# Nanobody mutations against a MarR/EmrR-family transcriptional regulator

The target is a MarR/EmrR-family transcriptional regulator from Actinomycetes, possibly a single domain of it.

Target sequence: MADQMSRSELSDELGRQLRTPFDQVLTDSNRLRIQAALHGLPQSGSIRFTALAKALGLSDGNLSAHLAVLAEVGYVSAEETYTGKRRTRWFSATAMGREAFEGHVQALRIIVDSAKLAERD

Starting nanobody, numbered sequentially along the chain: QVQLVETGGGSVQAGDSLTLSCAASERISPNFILGWYRQVPGKEREPVAALNGGNGRTNYADSVEGRFTISRDNAKNTMYLRMSSLKPEDTAVYYCAAIELLTSYSRSTYWGQGTQVTVSS

All structures and binding changes described here are computed predictions, and none has been confirmed by measurement.

## 1. G53K

When G53K is introduced into the starting design, the first incumbent, predicted binding is greatly weakened. Gly53, in CDR2, only grazes the target's Gln24, and with lysine the complex cannot be modelled reliably. The position may lack room for a long, charged side chain.

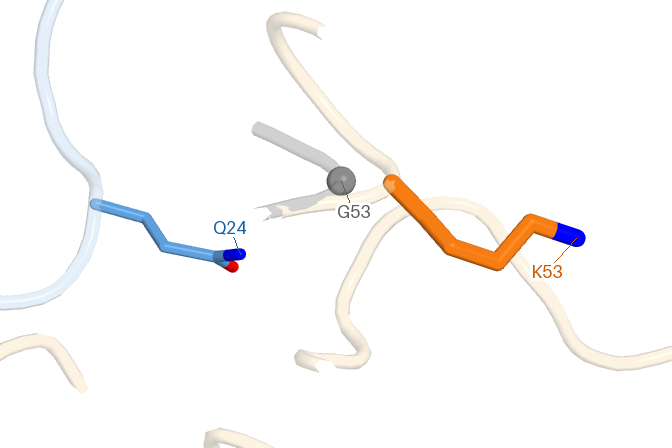
G53K overlaid on the earlier pose near Gln24, with the old side chain gray, the new one orange and target residues blue. Here and below, any dashes link polar atoms that lie close in one sampled model; the text goes by what most predictions agree on, which may be fewer bonds.

## 2. N59V

The predicted consequence of N59V is much weaker binding. Asn59 of CDR2 rests against the target's Met96, whereas the valine design has no dependable docking arrangement. A hydrophobic residue might seem a good partner for methionine, but the shape or polarity of asparagine may matter more.

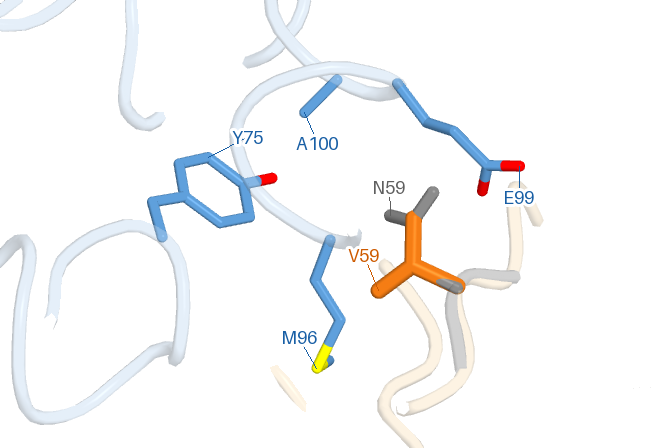
N59V overlaid on the earlier pose, with target residues Tyr75, Met96, Glu99 and Ala100.

## 3. N55L

In the modelled complex, the N55L design binds less favorably than the incumbent. Asn55 of CDR2 lies along the target's Pro21, Phe22 and Asp23, while leucine merely brushes Pro21. The nanobody's Arg57 and Asn59 gain contacts, but in CDR3, Ile99 loses the target's Val73 and Leu101 loses Gln24 and Val25. The larger, nonpolar side chain seems to fit this loop poorly.

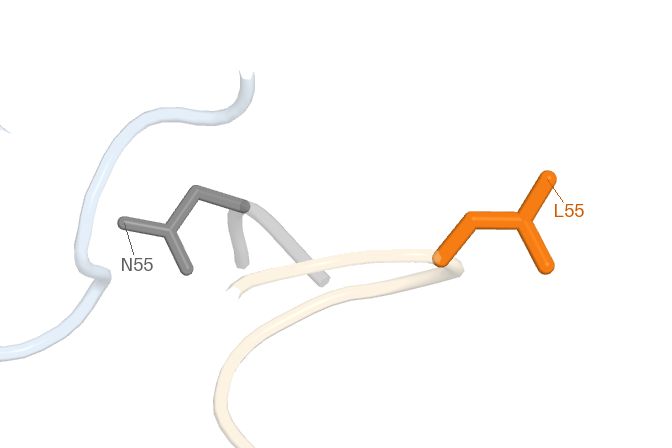
N55L with the old binder overlaid on the new pose, where no target residue is close enough to be drawn.

## 4. N52D

The computed change in binding for N52D is a large decrease. Asn52 of CDR2 hydrogen-bonds to the target's Asp23, Gln24 and Tyr75, and no credible complex emerges with aspartate. Aspartate keeps the shape but cannot donate a side-chain hydrogen bond, and its charge probably repels Asp23.

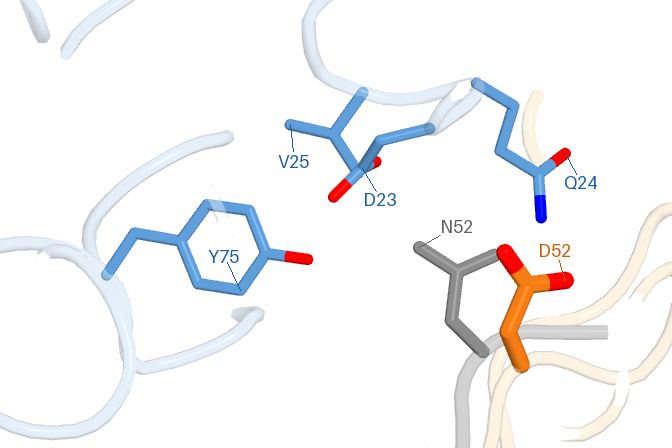
N52D overlaid on the earlier pose, with target residues Asp23, Gln24, Val25 and Tyr75.

## 5. G54N

Introducing G54N into the incumbent sharply weakens predicted binding. Gly54 of CDR2 makes only glancing contact with the target's Pro21, Phe22 and Gln24, and the asparagine design cannot be placed with confidence. Such light contacts do not explain the loss, although a side chain may disturb the loop as it sits in this design.

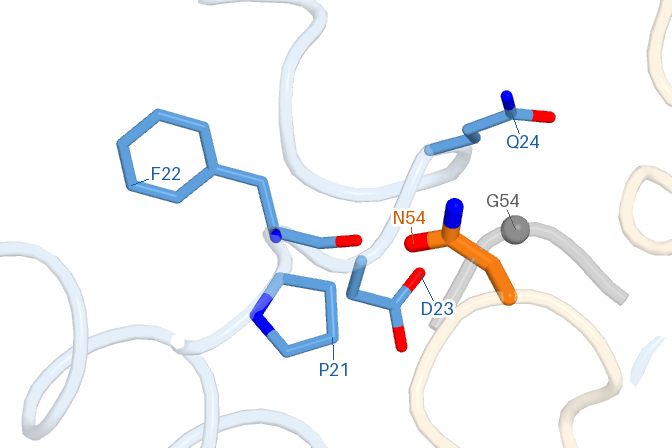
G54N beside target residues Pro21, Phe22, Asp23 and Gln24.

## 6. S104R

The expected consequence of S104R is severely weakened binding. Ser104, in CDR3, hydrogen-bonds to the target's Asp28 and, through its own backbone, to Arg31 and His66. Arginine gives no reliable binding geometry. It could in principle pair with Asp28, but it is probably too bulky here and would bring positive charge close to Arg31.

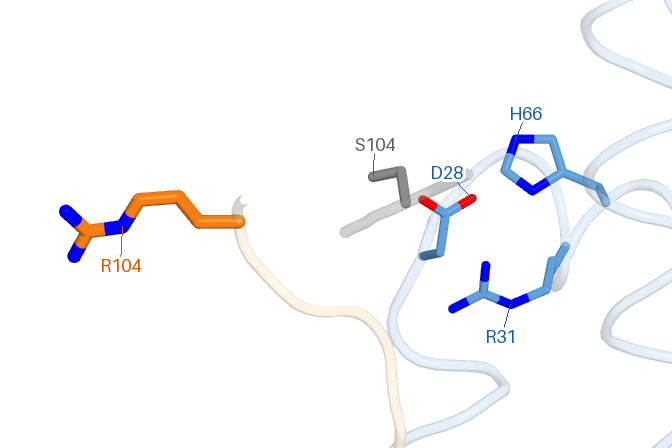
S104R overlaid on the earlier pose, with target residues Asp28, Arg31 and His66.

## 7. T109A

The T109A design is predicted to bind far less favorably than the incumbent. Thr109 of CDR3 both touches and hydrogen-bonds to Glu72, on a target helix. With alanine, the position of the nanobody becomes uncertain. The lost hydroxyl is a plausible cause, though the mutation also removes packing surface.

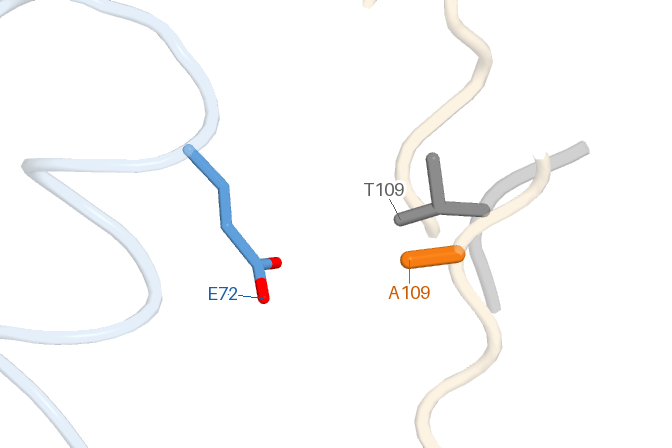
T109A beside the target's Glu72.

## 8. N52Q

For N52Q, the predicted change in binding is an increase, and this design becomes the incumbent. Like asparagine, Gln52 hydrogen-bonds to the target's Asp23 and Tyr75. It also lies against Asp23 and Gln24 and bonds to the backbone of Gln24.

Nearby, the backbones of the nanobody's Pro30 and Gly53 gain hydrogen bonds to Gln24, and Asn55 trades packing against the target's Phe22 for a bond to its backbone. In CDR3, Ile99 loses the target's Val73 and Leu101 loses Gln24. The extra methylene appears to preserve the amide chemistry while letting CDR2 settle more closely onto the target loop.

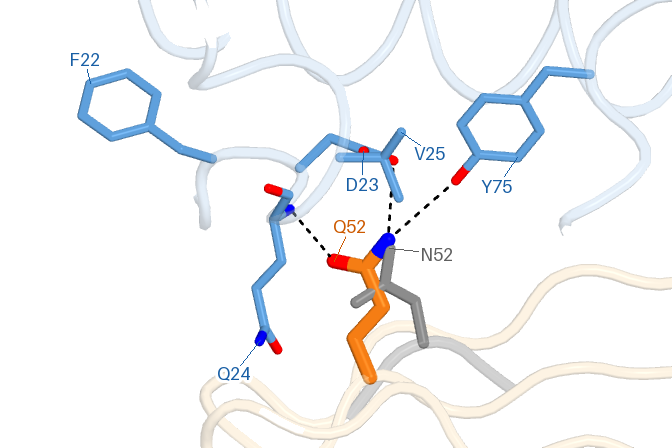
N52Q among target residues Phe22, Asp23, Gln24, Val25 and Tyr75.

## 9. R57L

When R57L is added to the incumbent, predicted binding improves, and N52Q+R57L is carried forward. Arg57 of CDR2 sits against the target's Pro21 and Asp23 and forms a salt bridge with the latter. Leucine keeps the packing and gives up the bridge. The contacts alone do not explain the gain, but leucine may cover the proline at a lower cost in desolvation and flexibility.

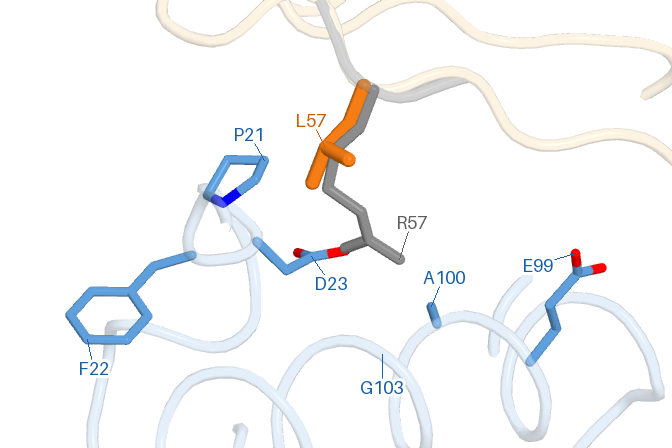
R57L with nearby target residues, including Pro21, Phe22 and Asp23.

## 10. N59D

The modelled consequence of N59D is a large loss of binding. The incumbent's Asn59 still contacts the target's Met96, and aspartate leaves no trustworthy model of the complex. Repulsion from the target's nearby Glu99 may contribute. Since valine also fared badly, the neutral amide itself may be what suits this site.

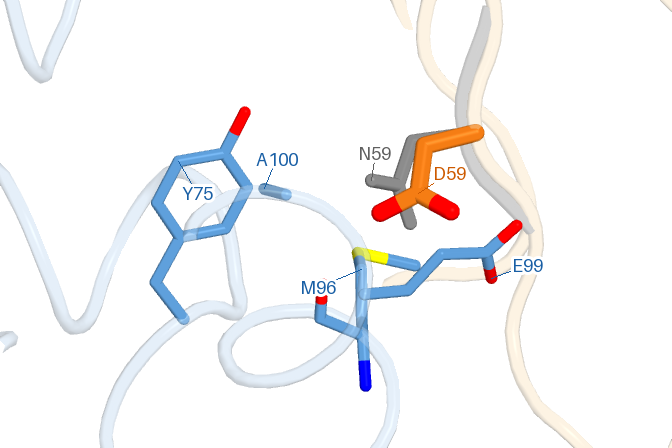
N59D overlaid on the earlier pose, with target residues Tyr75, Met96, Glu99 and Ala100.

## 11. N55S

In the computed complex, the N55S design binds about as favorably as the incumbent, which is retained. Asn55 touches the target's Pro21 and hydrogen-bonds to the backbone of Phe22. Serine instead contacts Gln24 and bonds to it through its own backbone. The exchange seems even and, set beside the leucine result in the starting design, suggests a preference for small polar residues.

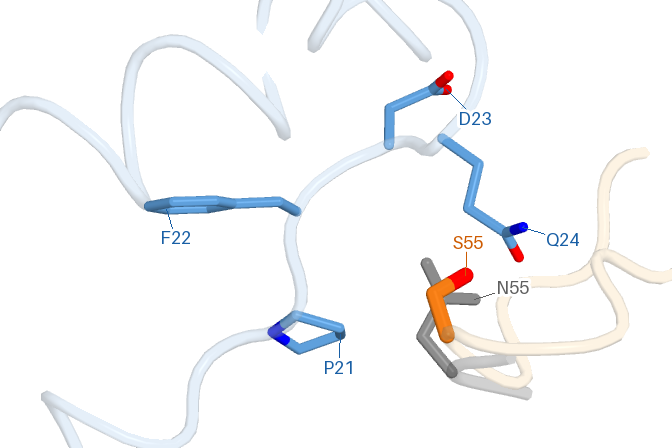
N55S beside target residues Pro21, Phe22, Asp23 and Gln24.

## 12. Q52N

The predicted change in binding for Q52N, which restores the starting residue while keeping Leu57, is a large decrease. Asparagine bonds to the target's Asp23 and Gln24 but lacks glutamine's packing and its bond to Tyr75. The nanobody's Pro30, Gly53 and Gly54 all lose their backbone bonds to Gln24. In return, its Asn31 bonds to Gln24, Ile33 meets Val73 and Leu101 meets Val25, apparently without compensating. This supports the inference that glutamine's reach organizes the surrounding interface.

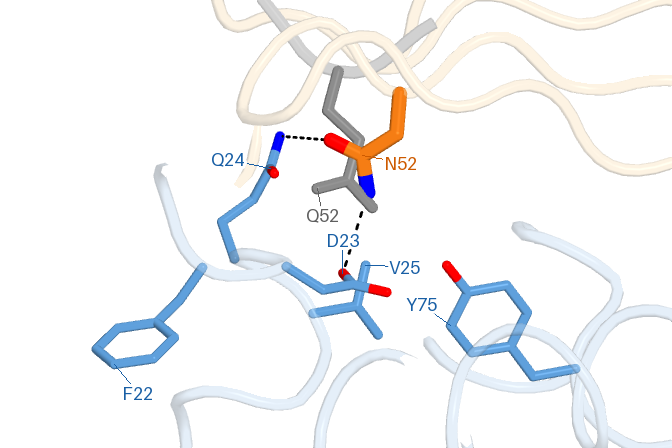
Q52N among target residues Phe22, Asp23, Gln24, Val25 and Tyr75.

## 13. R107L

With R107L in the incumbent, predicted binding is greatly weakened. Arg107 of CDR3 extends across the target's helical Ala68, Val69 and Glu72 and forms a salt bridge with Glu72. The leucine design finds no convincing placement. Unlike at position 57, a hydrophobic side chain seems unable to stand in for arginine.

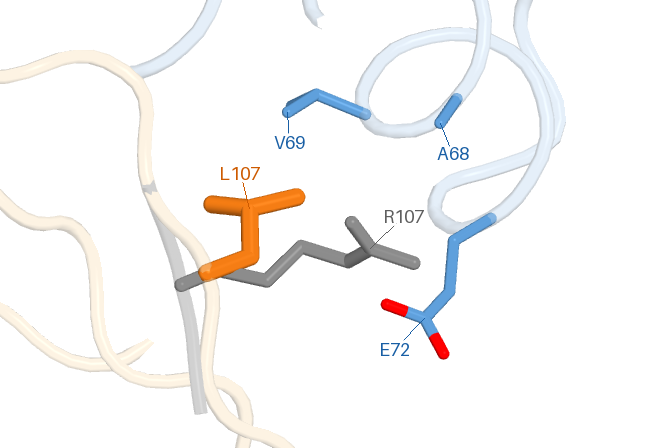
R107L overlaid on the earlier pose, with target residues Ala68, Val69 and Glu72.

## 14. R107Q

The computed consequence of R107Q is much weaker binding, again without a reliable model of the complex. Glutamine could hydrogen-bond to the target's Glu72, but it is neutral and shorter than arginine. Polarity alone appears insufficient to replace the salt bridge and the packing along Ala68 and Val69.

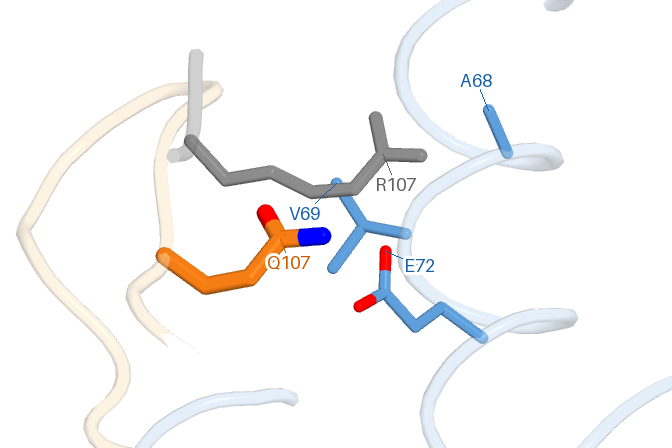
R107Q beside target residues Ala68, Val69 and Glu72.

## 15. Q52T

The Q52T design is modelled to bind far less favorably than the incumbent. Where glutamine engages the target's Asp23, Gln24 and Tyr75, threonine makes no lasting contact, and the nanobody shifts. Its Pro30 and Gly54 lose their backbone bonds to Gln24, and Asn55 leaves the target's Pro21. The short, branched side chain probably cannot span the gap.

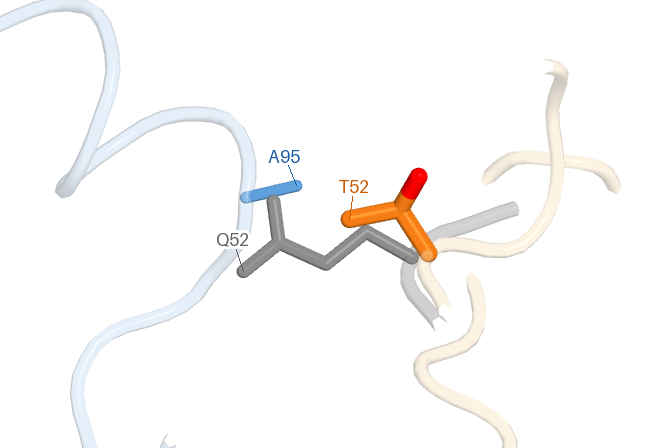
Q52T with the old binder overlaid on the new pose, showing the target's Ala95.

## 16. R107I

For R107I, the expected change in binding is a large decrease. Isoleucine cannot reproduce arginine's salt bridge to the target's Glu72, and no well-defined complex is obtained. Every replacement tried here removes both charge and length, so either or both could account for the losses.

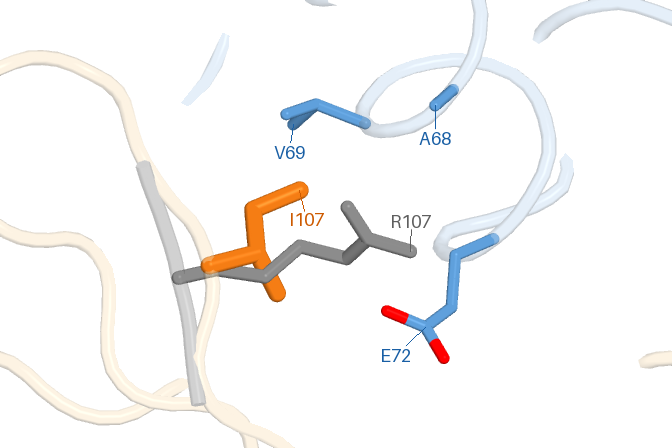
R107I overlaid on the earlier pose, with target residues Ala68, Val69 and Glu72.

## 17. G54N

When G54N is introduced into N52Q+R57L, predicted binding is essentially unchanged, and the incumbent stays. The backbone of Gly54 hydrogen-bonds to the target's Gln24, which asparagine only skims. The nanobody's Pro30 and Gly53 also lose their backbone bonds to Gln24, while Asn31 gains one. The same mutation was highly unfavorable in the starting design, so its effect depends on context, perhaps because Gln52 and Leu57 now hold the loop more securely.

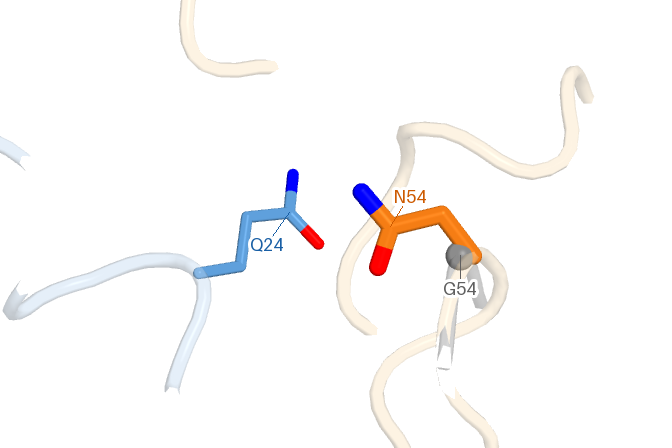
G54N beside the target's Gln24.

## Final design and target preferences

The best design is N52Q+R57L. It is predicted to bind far better than the starting nanobody, and its interface is modelled with moderate confidence.

Final sequence: QVQLVETGGGSVQAGDSLTLSCAASERISPNFILGWYRQVPGKEREPVAALQGGNGLTNYADSVEGRFTISRDNAKNTMYLRMSSLKPEDTAVYYCAAIELLTSYSRSTYWGQGTQVTVSS

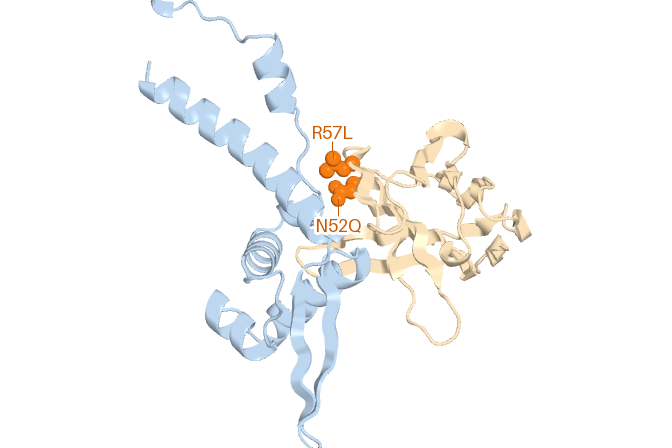
The final complex, with the target pale blue, the nanobody pale orange and the side chains changed by N52Q+R57L as orange spheres.

Along the target loop from Pro21 to Gln24, the predictions favor a long, neutral amide at nanobody position 52, where glutamine reaches Asp23, Gln24 and Tyr75. They prefer leucine to arginine at 57, against Pro21, and a small polar residue such as asparagine or serine at 55. Glycines at 53 and 54 offer backbone hydrogen bonds to Gln24, although 54 tolerates asparagine in the final design. Asparagine is preferred at 59, beside the target's Met96.

On the target's helices, the predictions favor keeping the nanobody's Arg107 and Thr109, which give Glu72 a long, positively charged partner and a hydroxyl. They also favor the small Ser104 near the target's Arg31.

The computed results argue against shorter or acidic residues at 52, valine or aspartate at 59, long basic side chains at 53 or 104, leucine at 55, and removing the groups that engage Glu72. Salt bridges need to be judged individually: the one from position 57 to the target's Asp23 appears dispensable, whereas every tested replacement of Arg107 is predicted to cost a great deal of binding.